Researcher: The target is a DUF4878 domain-containing protein from an unclassified Chryseobacterium, possibly just one domain of it: MSCQKKENNSNNEPLIAVIKLNSAEEIKNFKEALNYLDVDKVYSKYSKPLGITPEEYWKELVNTSYQFSRDKKFTNVFKYYDYNIITEKKDENECLINFIPYKNGLKSVTYTLNFKDGKWKIINIDYMP

The starting binder is a nanobody: QVKLQQSGGGLVQPGGSLRLSCAASESLLGLTLDGWYRQAPGNQRELVATINFLGSTTYADSVKGRFTISRDNAKNTVYLQMNNLEPGDTAVYYCNLINVDLELIIREYWGQGTQVTVSS

The predicted pose of the binder on its target:
């Protein structure tokens, strides 16, 4: 499976998974968000030093991020038109989606997705200065 | 750039009390775990108490019921209330702050250390 299914297909399933994850997080529909997120792979590195589960960390990160969005820039709330979106294939079952901002003050973010069991899931989120 | 400033140590008689303070120079975004560690001469540093961003606490068995960790978010300050002190509590006490910011950067900060001496 590639990041892009076909040249003549306007849908990008990995990009759609990212969009749906962010939409579900915005309304705190964590059950829906888990369809697009491998929470253990993404967040276990960060939850362990805090002594909590990856899911506990993730839920509090989402709550904290959207609380600060009214006052400050946030990683989980973005407008897609602010970004140049570049897909990068790592192998048949893994791709990166790079969000590269047009504006100063926004950070790049890269989603790593893995294709397994007929769907793409986010397995890593990386912010670049 | 964030600095942890400790205060409140000193010399105390057995059975006495001290309150340690650890003030962060600025508020941190993201999620945190605050802790107190201690190190006596010739020993490894050991964990004493932690408090996470939800207010949940942990304590070493040796200090349970005598020590209380707390946090004042408005002052960016964590406290260790030490009651019924024993000579075995004599050590340099260090505060620790682990922060994971909103961009998933893990940072760890240590205070400068505060001597606590319980004279027998």

Where do they meet?

Modeller: The structures and binding outcomes here are all computed predictions, with nothing measured. Numbering is sequential along each chain, not by an antibody scheme. All three CDR loops meet a largely helical target surface that includes Tyr43, Tyr46, Leu50 and Tyr57, along with Tyr127 on a strand and Lys107 in a loop.

Researcher: Binder Leu33 rests on target Leu50, and binder Phe53 on target Ile52 and Glu60. What happens with Leu33 to Val plus Phe53 to Tyr?

Modeller: Predicted affinity is far lower. No reliable bound structure emerges, so contacts cannot show which mutation is responsible.

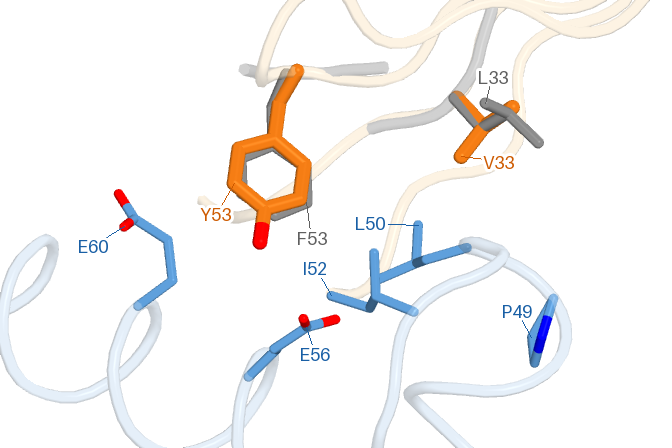
Leu33 to Val and Phe53 to Tyr near target Leu50, Ile52 and Glu60, with old side chains gray, new ones orange and target residues blue. These views use one predicted model apiece and draw its polar contacts as dashes; the description keeps to bonds found in a majority of the models.

Researcher: In CDR3, Val100 sits against target Tyr46, Leu50 and Tyr57. What about Val100 to Ser?

Modeller: That ranks lower. Serine touches Tyr57 and hydrogen bonds to it, but loses the other two. Although binder Leu31 gains contacts, the lost nonpolar packing seems to matter more.

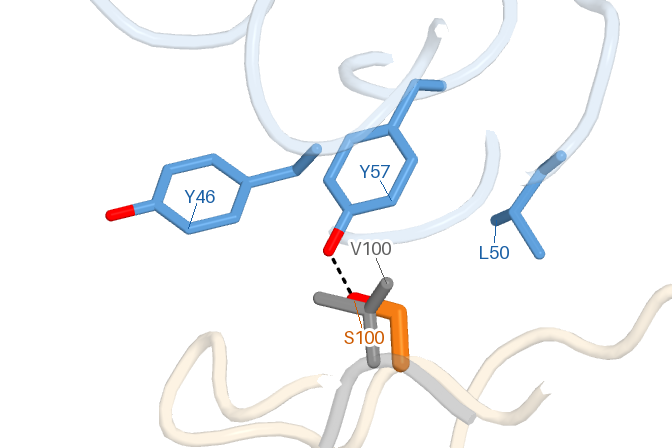
Val100 to Ser beside target Tyr46, Leu50 and Tyr57.

Researcher: And Val100 to Leu, paired with Leu102 to Tyr, where the original leucine touches target Phe68?

Modeller: This mutant ranks far lower and has no dependable docked position. Both side chains grow, so crowding is possible, but their effects cannot be separated.

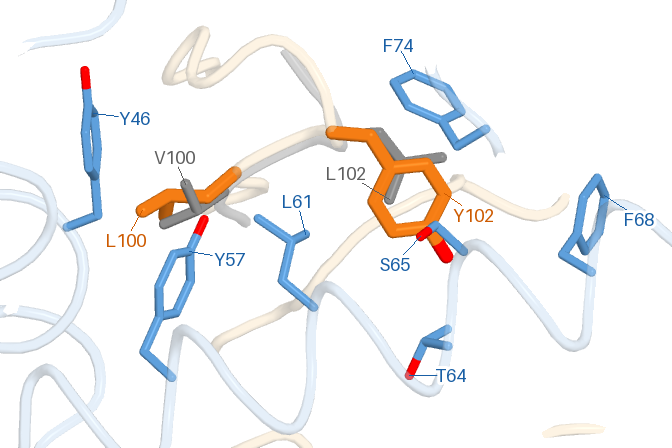
Val100 to Leu and Leu102 to Tyr near target Tyr46, Tyr57 and Phe68.

Researcher: In CDR1, Leu29 touches target Phe68, and Leu31 touches target Tyr57 and Glu60. How do Leu29 to Gln and Leu31 to Tyr fare?

Modeller: Predicted affinity is lower. Tyr31 keeps those partners, reaches target Leu61, and hydrogen bonds to target Thr64 and the Glu60 backbone. However, Gln29 has no lasting contact, and CDR3 loses some packing against target Tyr43 and Tyr127. Those losses may outweigh the new bonds.

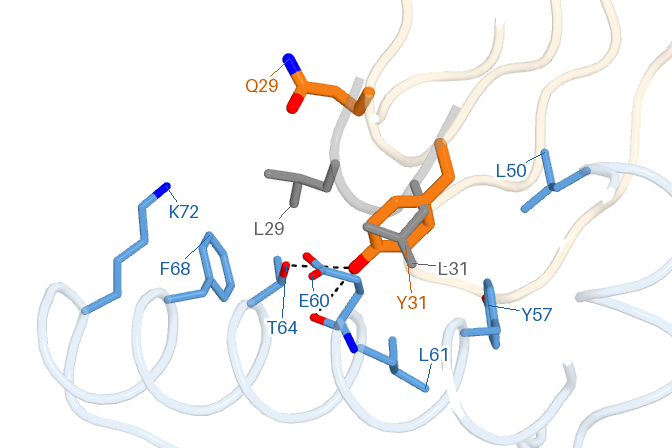
Leu29 to Gln and Leu31 to Tyr near target Tyr57, Glu60, Thr64 and Phe68.

Researcher: Leu104 in CDR3 lies among target Tyr43, Tyr46, Tyr57 and Tyr127. What does Leu104 to Val do?

Modeller: It ranks far lower, with no trustworthy model of the complex. Valine is shorter and branches nearer the backbone, so it may fill the space between those rings poorly.

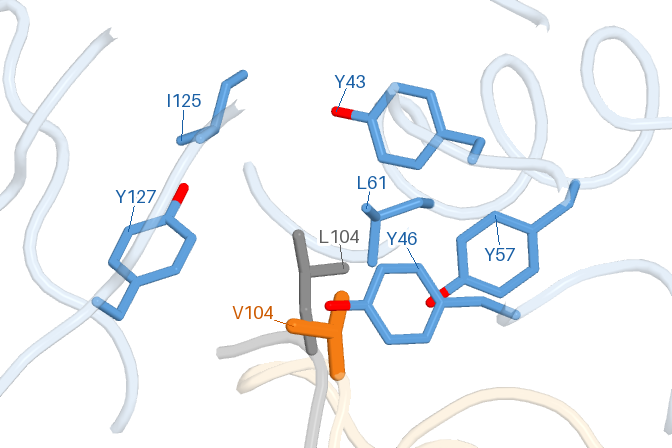
Leu104 to Val among target Tyr43, Tyr46, Tyr57 and Tyr127.

Researcher: Binder Ile98 grazes target Pro49 and Leu50, while binder Glu103 forms a salt bridge with target Lys107 and touches Tyr127. What of Ile98 to Leu with Glu103 to Leu?

Modeller: The pair ranks lower. Leu98 meets Pro49, and Leu103 lies against target Phe74, Lys107 and Tyr127. Losing the salt bridge is a plausible cost, though this mutant does not isolate it.

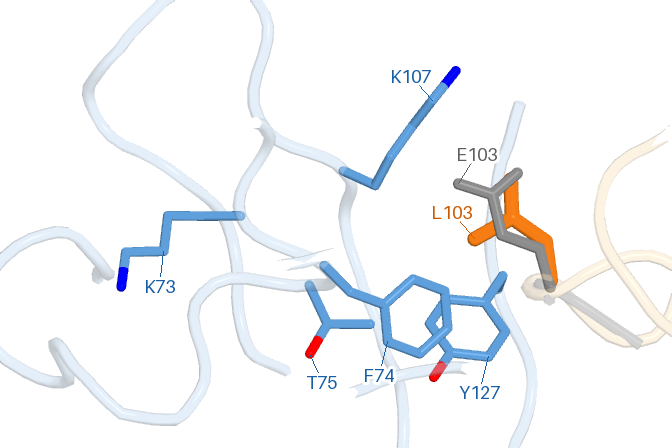
Glu103 to Leu near target Phe74, Lys107 and Tyr127.

Researcher: What about Glu103 to Asp alone, beside that same lysine?

Modeller: Predicted affinity is lower. The salt bridge and both packing partners remain, so the contacts do not explain it. Perhaps the shorter side chain reaches them with poorer geometry.

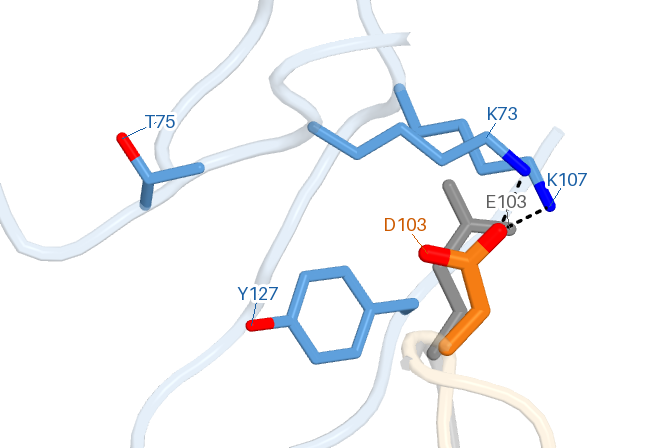
Glu103 to Asp near target Lys107 and Tyr127.

Researcher: Binder Asp101 only brushes target Tyr57, and its neighbor Leu102 rests on target Phe68. How about Asp101 to Leu and Leu102 to Gln?

Modeller: Together they rank far lower. The binder cannot be placed with confidence, which leaves the cause open.

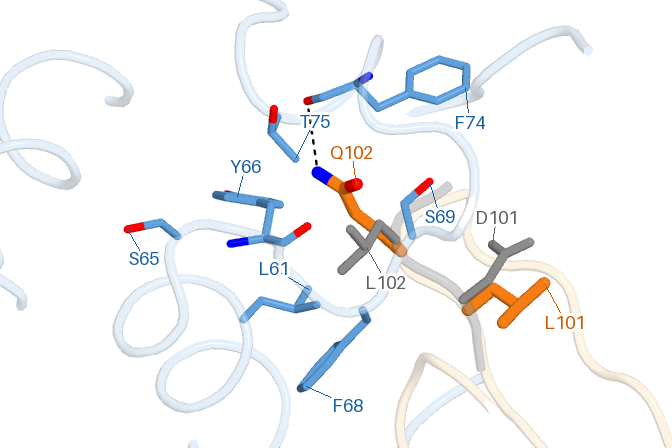
Asp101 to Leu and Leu102 to Gln near target Leu61, Ser65 and Phe68.

Researcher: Binder Thr32 skims target Leu50, where binder Leu33 also sits. What follows from Thr32 to Leu and Leu33 to Trp?

Modeller: Predicted affinity is much lower, and no convincing complex forms. The added bulk may be hard to accommodate. The starting design is still the parent sequence.

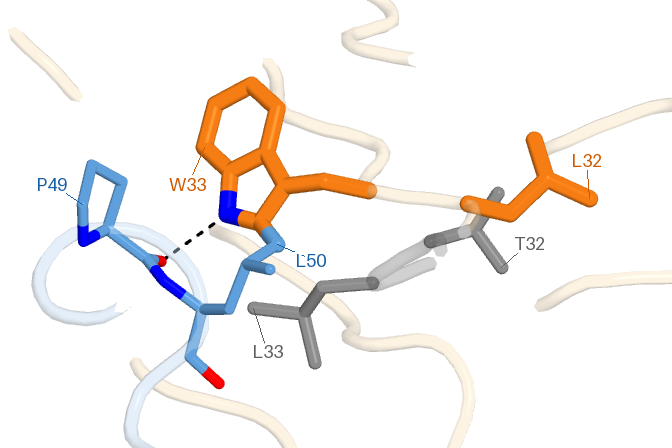
Thr32 to Leu and Leu33 to Trp beside target Pro49 and Leu50.

Researcher: Binder Leu54 lightly touches target Glu60, and binder Leu104 occupies the tyrosine cluster. What about Leu54 to Pro with Leu104 to Arg?

Modeller: This ranks far lower. Pro54 makes no stable contact. Arg104 hydrogen bonds to target Tyr43 and Tyr127 but stops packing against Tyr43 and Tyr57. A long, charged side chain probably fits poorly there, although the proline could contribute.

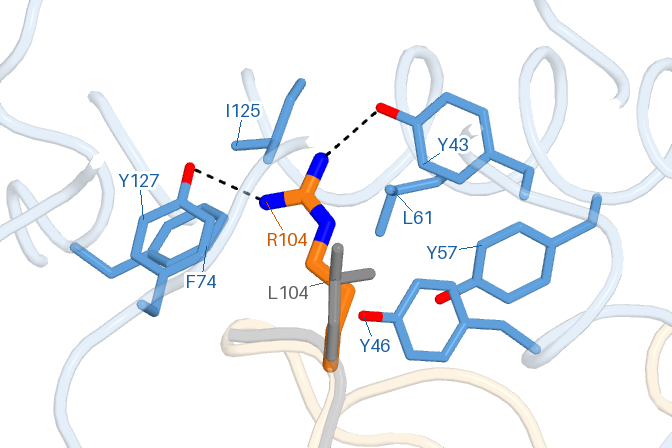
Leu104 to Arg among target Tyr43, Tyr46, Tyr57 and Tyr127.

Researcher: Binder Leu31 lies on target Tyr57 and Glu60, and binder Leu33 on target Leu50. How do Leu31 to Gly and Leu33 to Lys fare?

Modeller: Predicted affinity is higher, and this becomes the parent sequence. Gly31 hardly reaches the target, but Lys33 keeps the Leu50 contact and hydrogen bonds to the backbone of target Pro49. In CDR2, Asn52 bonds to the Leu50 backbone, and Leu54 settles against target Ile52 and Glu60. Lysine may suit this spot by offering a nonpolar stem and a polar tip, though neither mutation is seen alone.

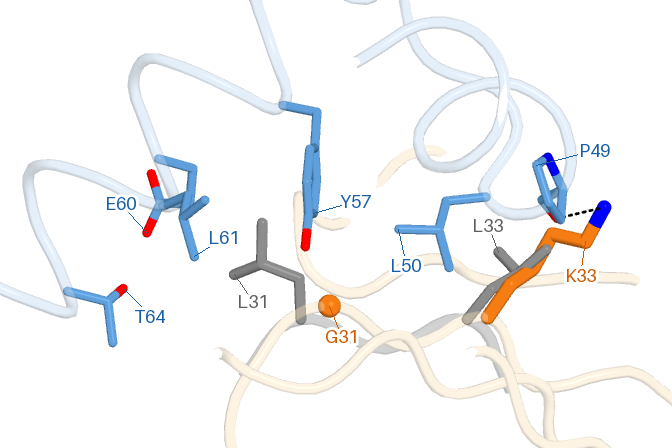
Leu31 to Gly and Leu33 to Lys near target Pro49, Leu50, Tyr57 and Glu60.

Researcher: With binder Asn52 making that backbone bond, and Val100 on target Tyr46, Leu50 and Tyr57, what do Asn52 to Ile and Val100 to Ser do?

Modeller: The mutant ranks far lower. The new isoleucine only grazes the target, and the bonds from binder positions 52 and 33 disappear. Ser100 hydrogen bonds to Tyr46 and Tyr57 but keeps only Tyr57 as a packing partner. Again, added polar contacts apparently fail to cover the losses.

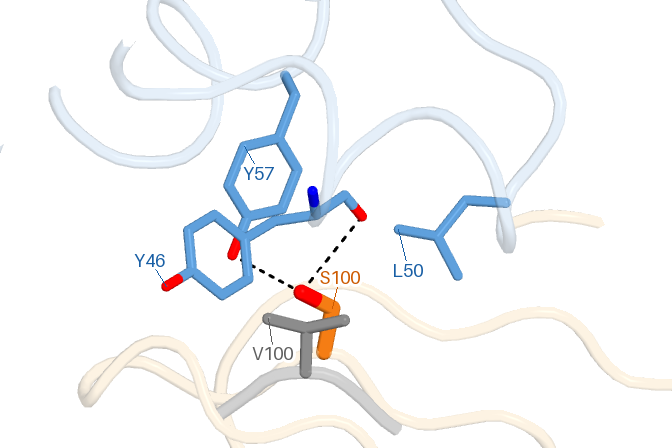
Val100 to Ser near target Tyr46, Leu50 and Tyr57.

Researcher: Binder Gly31 just brushes target Leu50 and Tyr57, and binder Ile105 has no regular contact. What about Gly31 to Leu with Ile105 to Thr?

Modeller: It ranks higher, and both mutations enter the parent sequence. Leu31 lies against target Tyr57, Glu60 and Leu61, although binder Asn52 loses its backbone bond and binder Leu54 leaves target Ile52. Restored packing is a plausible reason, but Thr105, still off the target, could help indirectly.

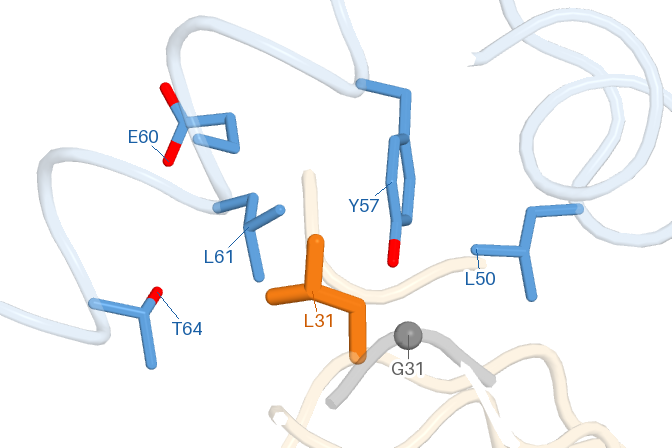
Gly31 to Leu beside target Tyr57, Glu60 and Leu61.

Researcher: Glu108 in CDR3 has no lasting target contact either. What does Glu108 to Asp do?

Modeller: Predicted affinity is about the same, so the parent sequence stays. Asp108 also remains off the target, which probably explains the indifference, though binder Leu102 picks up target Ser65.

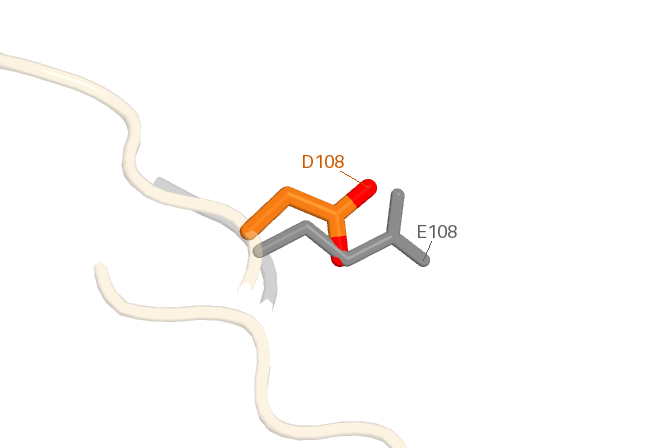
Glu108 to Asp, with no target residue close enough to draw.

Researcher: Binder Phe53 touches target Ile52 and Glu60, and binder Leu104 sits among the tyrosines. How about Phe53 to Pro with Leu104 to Asn?

Modeller: It ranks about level and is not carried forward. Pro53 meets target Leu50 and Ile52. Asn104 packs only against target Tyr46 and hydrogen bonds to Tyr57. Binder Asn52 gains a bond to the backbone of target Gly51, while binder Lys33 loses its bond. Gains in CDR2 might offset lost packing, or asparagine, shaped much like leucine, might be tolerated.

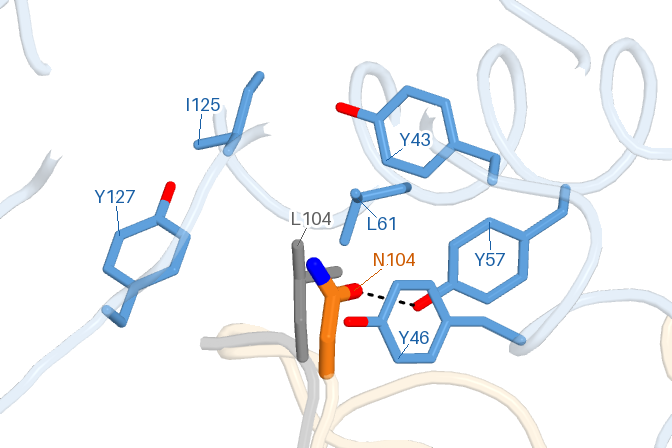
Leu104 to Asn among target Tyr43, Tyr46, Tyr57 and Tyr127.

Researcher: And Phe53 to Val alone, replacing that ring on target Ile52 and Glu60?

Modeller: Predicted affinity is higher, making this the parent sequence. Val53 itself scarcely touches Ile52. However, binder Asn52 and Leu54 now pack against that isoleucine, and Asn52 bonds to the backbone of target Gly51. Binder Leu102 loses target Thr64 and Phe68. The smaller side chain probably lets its CDR2 neighbors settle closer.

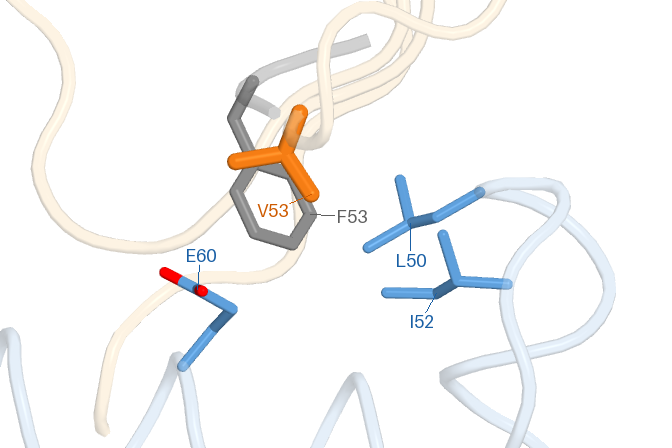
Phe53 to Val near target Leu50, Ile52 and Glu60.

Researcher: Binder Leu104 still contacts target Tyr43, Tyr46, Tyr57 and Tyr127. What happens with Leu104 to Tyr?

Modeller: It ranks far lower. The ring trades target Tyr57 for Leu61, binder Ile98 loses target Leu50, and binder Glu103 loses target Tyr127. Tyrosine seems too large to fit without disturbing the rest of CDR3.

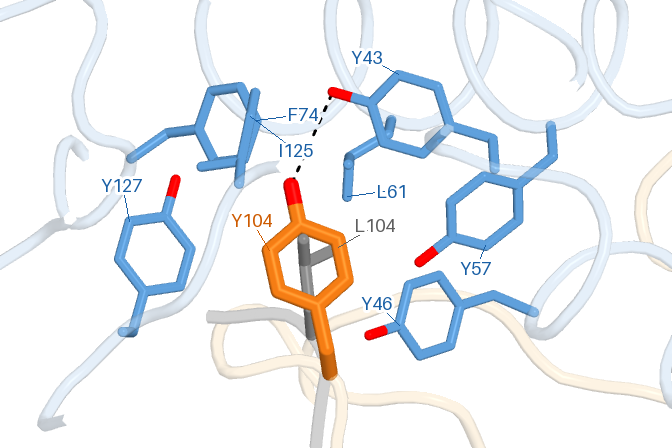
Leu104 to Tyr among target Tyr43, Tyr46, Tyr57, Leu61 and Tyr127.

Researcher: What about Glu103 to Thr, at the salt bridge to target Lys107, together with Leu104 to Asn in the tyrosine cluster?

Modeller: Predicted affinity is lower. Thr103 touches target Tyr127 and Pro129 but makes no salt bridge. Asn104 again rests on target Tyr46 and bonds to Tyr57. Either the missing charge or the thinner packing could be responsible.

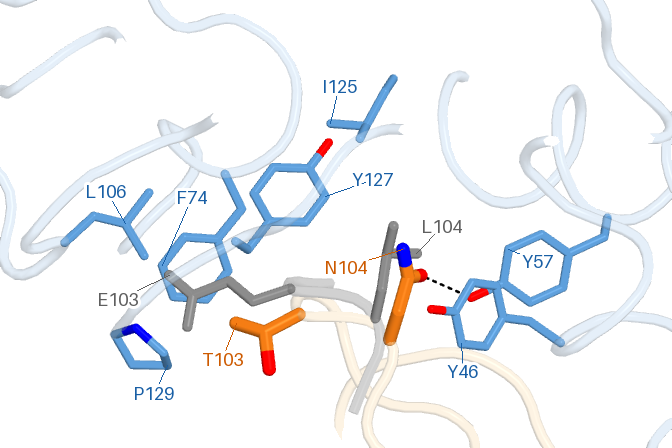
Glu103 to Thr and Leu104 to Asn near target Tyr46, Tyr57, Tyr127 and Pro129.

Researcher: Which design ranks highest overall?

Modeller: The one carrying Leu33 to Lys, Phe53 to Val and Ile105 to Thr, with Leu31 restored. It ranks far higher than the start, and its interface is predicted with confidence: QVKLQQSGGGLVQPGGSLRLSCAASESLLGLTKDGWYRQAPGNQRELVATINVLGSTTYADSVKGRFTISRDNAKNTVYLQMNNLEPGDTAVYYCNLINVDLELTIREYWGQGTQVTVSS

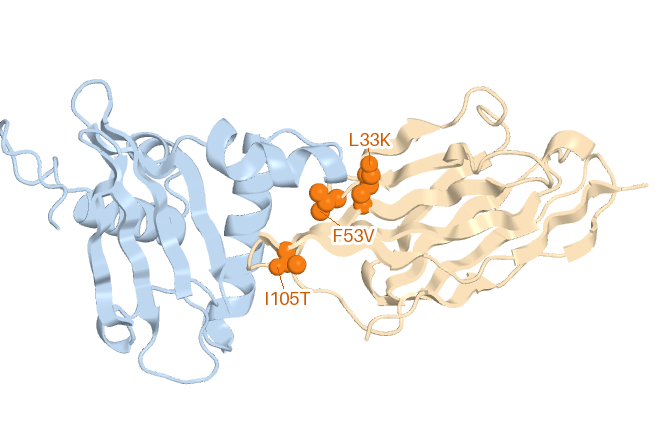
The whole final complex, with the target pale blue, the binder pale orange and side chains that differ from the start as orange spheres.

Researcher: What does this target want from a binder?

Modeller: The predictions favor well-sized aliphatic side chains against the target's tyrosines: binder Leu104 within the cluster, Val100 across target Tyr46, Leu50 and Tyr57, and binder Leu31 on target Tyr57 and Glu60. Binder Ile98 and Ile106 add packing. At binder position 103, glutamate is favored opposite target Lys107, even over aspartate.

Along the target stretch from Pro49 to Ile52, the favored design makes backbone hydrogen bonds through binder Lys33 and Asn52, with a small residue at 53 that appears to let Asn52 and Leu54 pack.

The predictions argue against valine or tyrosine at 104, serine at 100 and, on evidence from paired mutations only, arginine at 104 or extra bulk at 32 and 33. Here, new hydrogen bonds do not raise predicted affinity when they replace packing at 100 or 104.